# Editing a nanobody against a DUF7718 domain-containing protein

The target is a DUF7718 domain-containing protein from unclassified Deltaproteobacteria, and the sequence used may be one domain of it. The site spans a set of β-strands and the helical surface beside them. The binder is a nanobody (VHH) of 122 residues. All structures and outcomes here are computed predictions, plausible but untested by experiment.

Target sequence: MGFTVQLEVWHDAKWNPIVRYDGSHGFPHKDVFRRNGESRKEPLKMSFKEALVFADKDIRDRWEIYLQRFLRGDWP

Starting nanobody: EVQLQASGGGLVQAGGSLRLSCAASGSISSSYTMAWYRQSPGKERELVAKSWRILAIHADSVKGRFTISNDAAKNTVDLQMNSLKPEDTAVYYCNADRSPLFGRSPSDDSVWGQGTQVTVSS

Each candidate is made from the working design, the best binder so far, and is compared with it. Edits always refer to the binder. Residues are numbered sequentially along each chain, not by an antibody scheme.

## CDR2 and CDR3 across the strands and helices

Candidate 1 combines L55M, R104I and S105V and is predicted to bind better than the starting design. In CDR2, Met55 keeps the leucine's contacts with target Leu7, Val9 and Trp63 and also reaches Leu67. In CDR3, Arg104 only grazes target Val5 and Asp56, whereas Ile104 packs against Val5, Leu52, Ala55 and Asp56 and makes a backbone hydrogen bond to Asp56. Val105 replaces a serine with no lasting contact, resting on target Asp56 and forming backbone hydrogen bonds to it and Arg60.

Elsewhere, binder His58 and Asp60 gain backbone pairing with target Gln6 and Thr4, while a few contacts lapse, including that of binder Ile54 with target Leu67. The largely nonpolar patch plausibly suits isoleucine better than arginine, but no single edit can be credited. All three are carried forward.

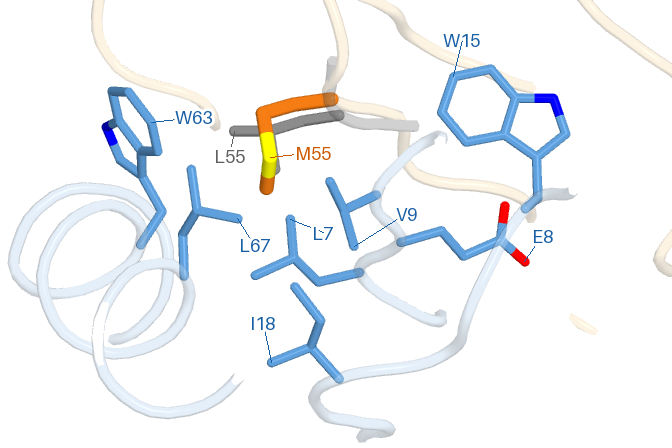
L55M with target Leu7, Val9, Trp63 and Leu67, showing the old side chain in gray, the new one in orange and target residues in blue. Only one of the repeated predictions is pictured each time, with dashes for its possible hydrogen bonds; the text goes by what most predictions agree on, which may be fewer bonds.

Candidate 2 bears A56G, F102L and V105E, and its complex is likely looser than that of the working design. Gly56 keeps the backbone bond to target Glu8 but lacks the methyl group that lies against Trp15. Leu102 still meets target Trp63 but loses a backbone bond to Arg60. Glu105 gives up both contacts with target Asp56, perhaps because the two acids repel. The edits are discarded.

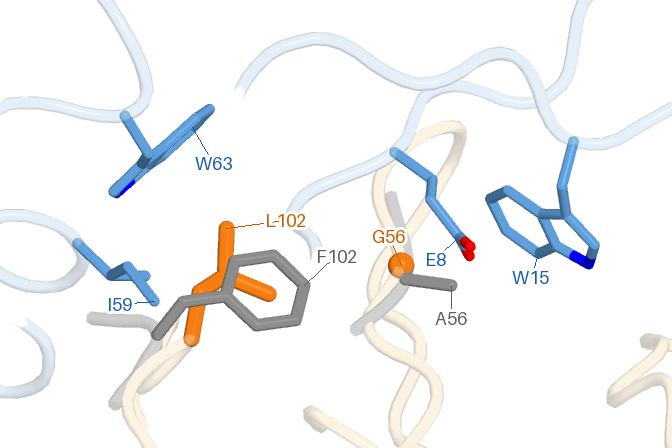
A56G and F102L with target Glu8, Trp15, Ile59 and Trp63.

## CDR3 beside the helical surface

In candidate 3, A59D, S99R and G103L are expected to lower affinity for the target. Beforehand, binder Ala59 brushes target Thr4 and Val5, binder Ser99 has no stable partner, and binder Gly103 skims target Asp56, Ile59 and Arg60. The edited binder cannot be placed reliably, so its contacts offer no explanation, and it is set aside.

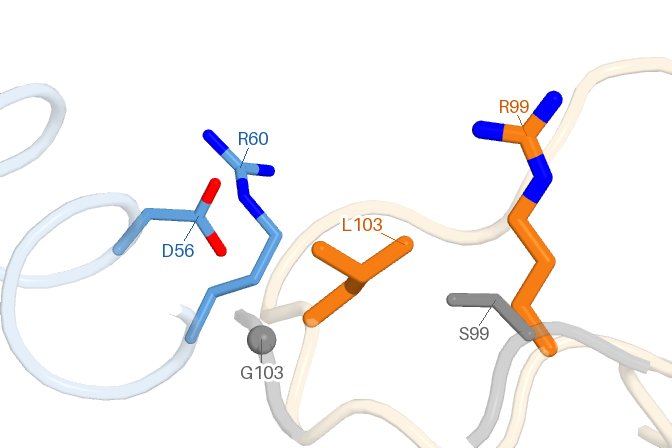
G103L and S99R with target Asp56 and Arg60.

Candidate 4 has G103Y alone, and predicted binding is sharply down against the working design. The glycine's light contacts give way to an uncertain binding arrangement. A likely inference is that the loop has no room for a large side chain beside the helix, or needs a backbone shape that glycine adopts most easily. Gly103 stays.

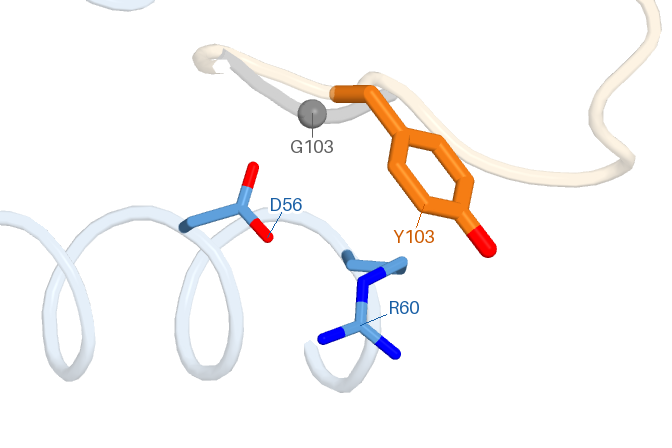
G103Y with target Asp56 and Arg60.

The modelled outcome of P100V, candidate 5, is no real change in binding. Proline and valine each make only glancing contact with target Trp63, so the exchange seems to offer little at the interface. It is not adopted.

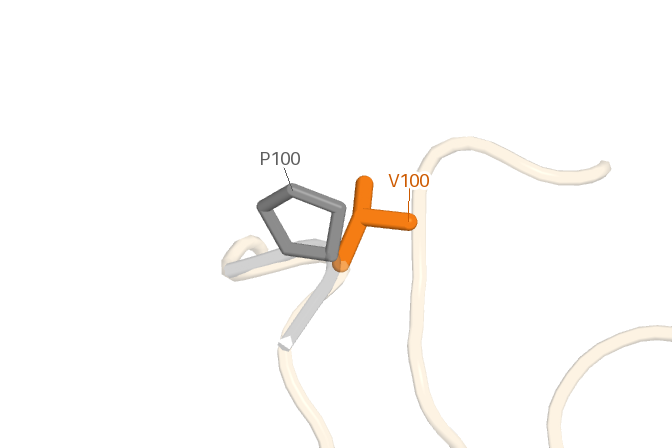
P100V, with no target residue near enough to draw.

## The CDR2 contacts and the neighbouring CDR3 loop

Versus the working design, candidate 6, with I54P, A59H and S110G, is predicted to bind far better. Pro54 retains the isoleucine's packing on target Val9 and backbone bond to Trp10, and adds contact with Leu67. His59, like the alanine, only brushes target Thr4 and Val5, and binder position 110 has no steady contact in either form.

Nearby, binder Trp52 gains packing on target Leu7, binder Lys63 meets target Gln6, and binder Ile57 trades target Leu7 for Val5. Proline restricts the backbone and may hold CDR2 in a shape that fits the strand, although its share of the gain is not isolated here. All three edits enter the working design.

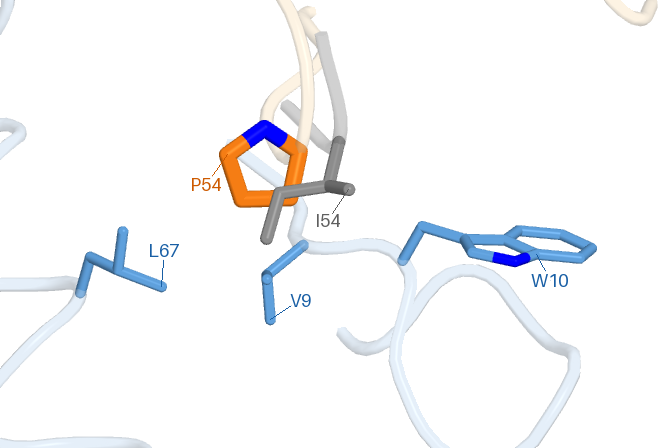
I54P with target Val9, Trp10 and Leu67.

Candidate 7 carries G103N, and its complex is likely much looser than that of the working design. Glycine lightly touches target Asp56 and Arg60, while the asparagine variant has no dependable placement. A modest polar side chain thus fares like tyrosine, supporting the inference that this position needs glycine's small size or backbone freedom. The edit is dropped.

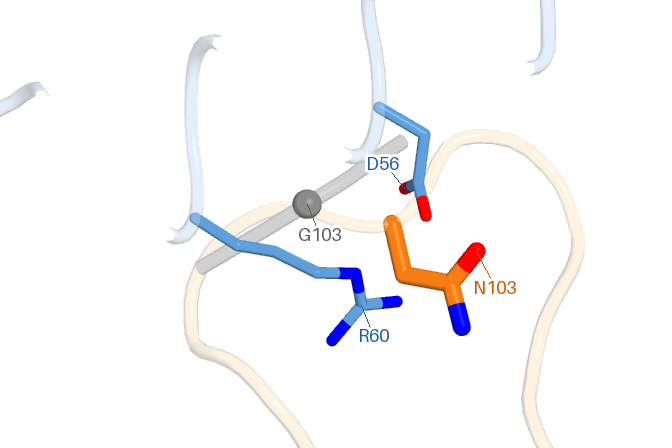
G103N laid onto the earlier design's pose, with target Asp56 and Arg60.

In candidate 8, F102L is expected to leave affinity intact. Leucine packs against target Trp63 as phenylalanine does, so an aromatic ring appears unnecessary for this contact. This suggests that the loss in candidate 2 owes more to A56G or V105E, although the surrounding sequence now differs. Phe102 remains in the working design.

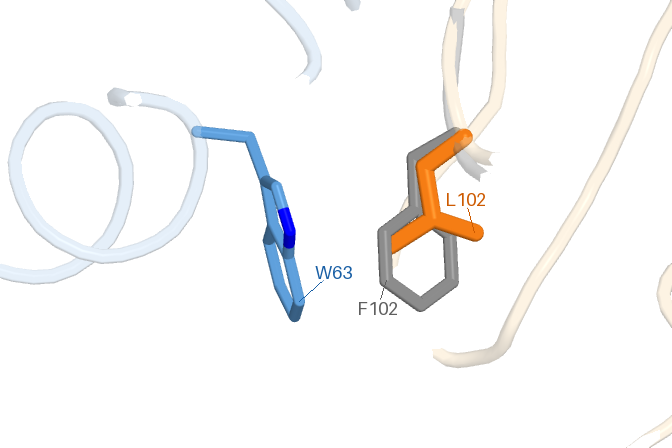
F102L with target Trp63.

Candidate 9 combines I57L, L101I and I104V, and computed binding is steeply down. Leu57 keeps target Val5 and Ile59 and adds Leu7, but Ile101 scarcely reaches target Arg60, against which the leucine packs. Val104 holds target Val5 and Asp56 while losing Leu52, Ala55 and Ile59. Binder Pro54 also loses target Leu67, and binder Lys63 its hydrogen bond to target Gln6.

Valine is only one carbon smaller than isoleucine, yet it may underfill the helical patch. The three conservative edits cannot be judged separately, and none is kept.

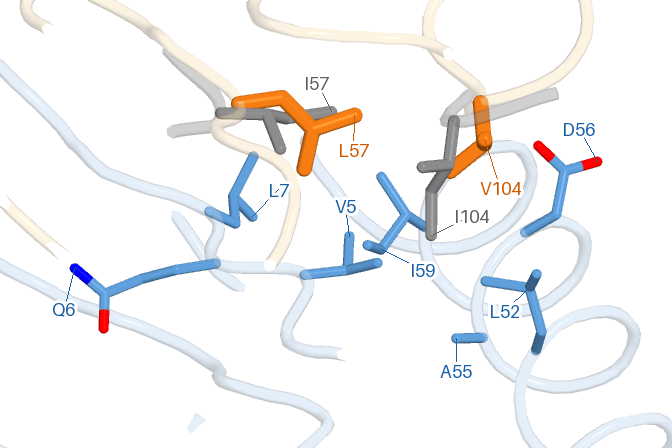
I104V and I57L with target Val5, Leu7, Leu52, Ala55, Asp56 and Ile59.

## Around target Trp63, Leu67 and Trp15

The predicted outcome of F102Y, candidate 10, is a gain in binding. Both rings lie against target Trp63, and no new hydrogen bond appears, so the contacts do not explain the gain. The hydroxyl may simply suit a position partly exposed to water. Tyr102 is carried forward.

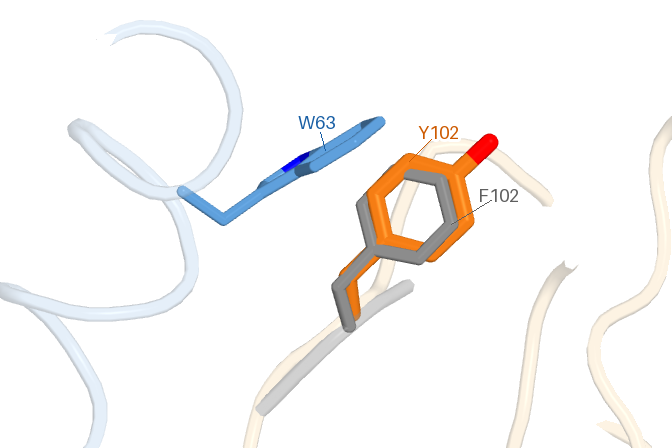
F102Y with target Trp63.

Versus the working design, candidate 11, with P54M, is predicted to bind far worse. Methionine preserves the packing on target Val9 and the backbone bond to Trp10 but misses Leu67, and binder Trp52 loses target Leu7. The same two contacts are absent with isoleucine just before candidate 6, which suggests that proline's ring shape matters more than hydrophobic bulk. Pro54 is retained.

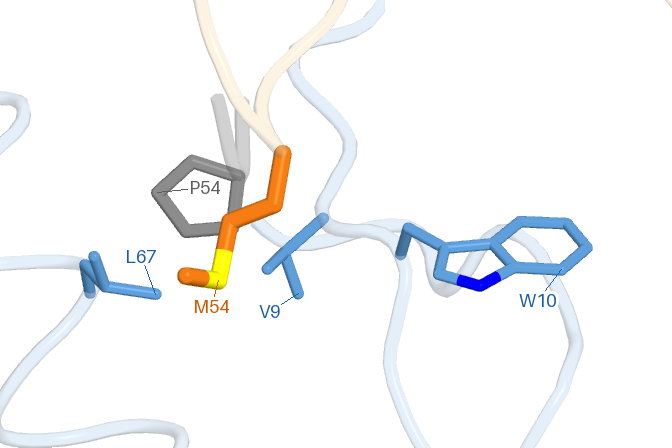
P54M with target Val9, Trp10 and Leu67.

Candidate 12 bears A56K, G103F and V105R, and its complex is likely much looser. In the working design, binder Ala56 rests on target Trp15 and binder Val105 on target Asp56. The variant yields no trustworthy arrangement for comparison. Given candidates 4 and 7, replacing Gly103 could be enough to cause the loss, leaving the effects of the two positive charges unknown. The edits are discarded.

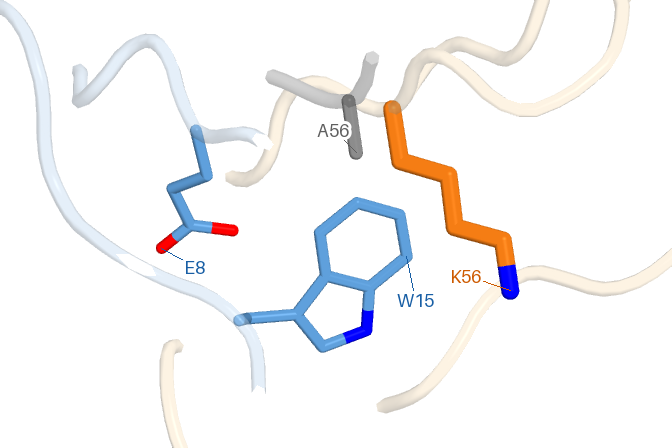
A56K laid onto the earlier design's pose, with target Glu8 and Trp15.

In candidate 13, W52V, I57Q and Y102V are expected to lower affinity greatly. They remove two binder rings that lie against target Trp63 and put a polar amide where binder Ile57 meets target Val5 and Ile59. Reduced nonpolar packing is a reasonable explanation, but the binder's position is too uncertain to confirm it. The working design is unchanged.

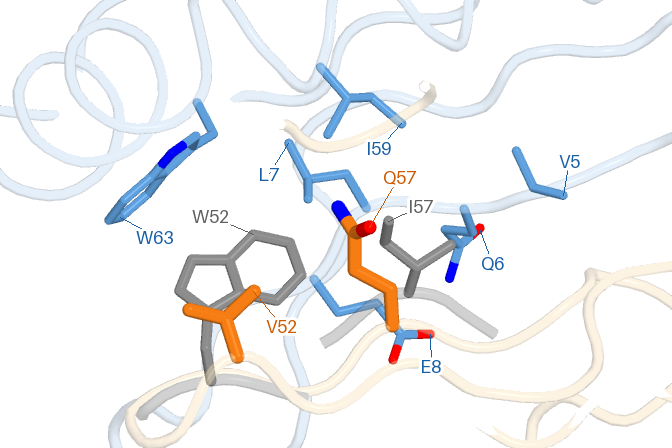
I57Q and W52V with target Val5, Leu7, Ile59 and Trp63.

## The CDR3 flanks and the nonpolar contacts

Candidate 14 has P100S, and predicted binding is up against the working design. Neither residue makes a lasting contact with the target, so direct interactions give no explanation. Since valine is neutral here in an earlier background, any benefit may come from how a small polar residue shapes the loop, beyond merely removing proline. Ser100 is carried forward.

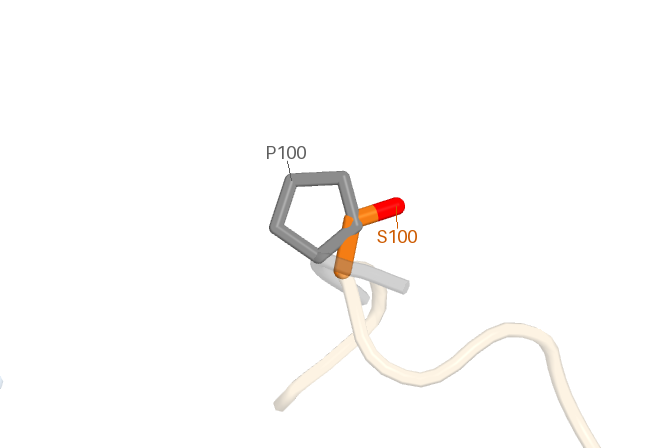
P100S, with no target residue near enough to draw.

The computed outcome of M55L, I104P and V105R, candidate 15, is a large loss of binding. The extensive contacts of these three positions give way to a complex that cannot be modelled with confidence. Leu55 is accommodated in the starting design, so suspicion falls more on the CDR3 edits. Proline lacks a backbone NH and isoleucine's reach, and arginine may crowd target Arg60 with a like charge. Neither idea is tested alone, and the edits are dropped.

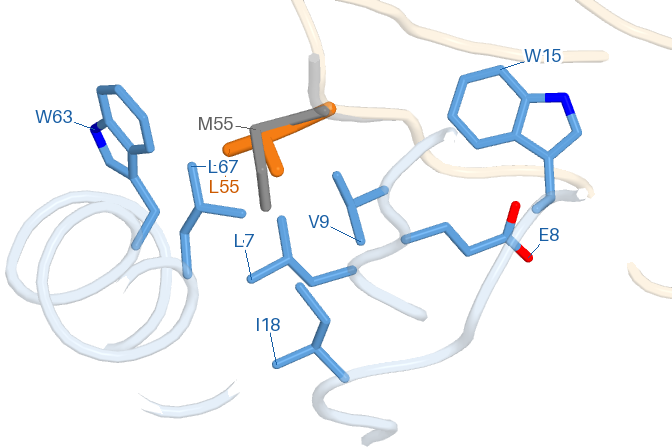
M55L with target Leu7, Val9, Trp63 and Leu67.

Candidate 16, with D108E, is predicted to bind about as well as the working design. Neither acid engages the target steadily. Binder Ile104 loses its contact with target Leu52, apparently at little cost. Asp108 stays.

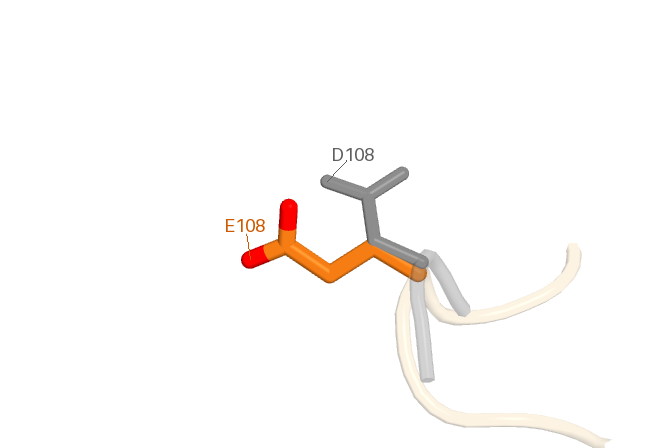
D108E, with no target residue near enough to draw.

## The interface as a whole

The best design is candidate 14, which carries I54P, L55M, A59H, P100S, F102Y, R104I, S105V and S110G. It is predicted to bind far better than the starting nanobody, and its interface is modelled with confidence.

Final nanobody: EVQLQASGGGLVQAGGSLRLSCAASGSISSSYTMAWYRQSPGKERELVAKSWRPMAIHHDSVKGRFTISNDAAKNTVDLQMNSLKPEDTAVYYCNADRSSLYGIVPSDDGVWGQGTQVTVSS

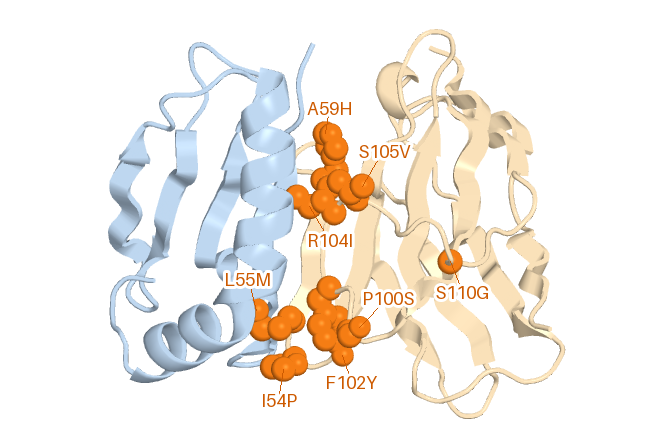
The final complex, with the target in pale blue, the binder in pale orange and side chains that differ from the start as orange spheres.

The predictions favor a binder that pairs its backbone with the target's strand, through binder positions 54, 56, 58 and 60 opposite target Trp10, Glu8, Gln6 and Thr4. Binder Trp52, Pro54, Met55 and Ile57 cover the adjoining nonpolar surface, and binder Ala56 rests on target Trp15. Polar contacts complete this side: binder His58 and Lys63 hydrogen-bond to target Glu8 and Gln6, and binder Asp60 forms a salt bridge with target Arg20.

In CDR3, the predictions favor serine at 100, tyrosine at 102 against target Trp63, and glycine at 103. Grouped edits also point to leucine at 101, isoleucine at 104 in the nonpolar helical patch, and valine at 105 against target Asp56. The clearest changes to avoid are replacing Gly103 and exchanging Pro54 for a flexible residue such as methionine. With less certainty, the predictions also disfavor smaller side chains at binder positions 52 and 104, a polar one at 57, and a charge at 105.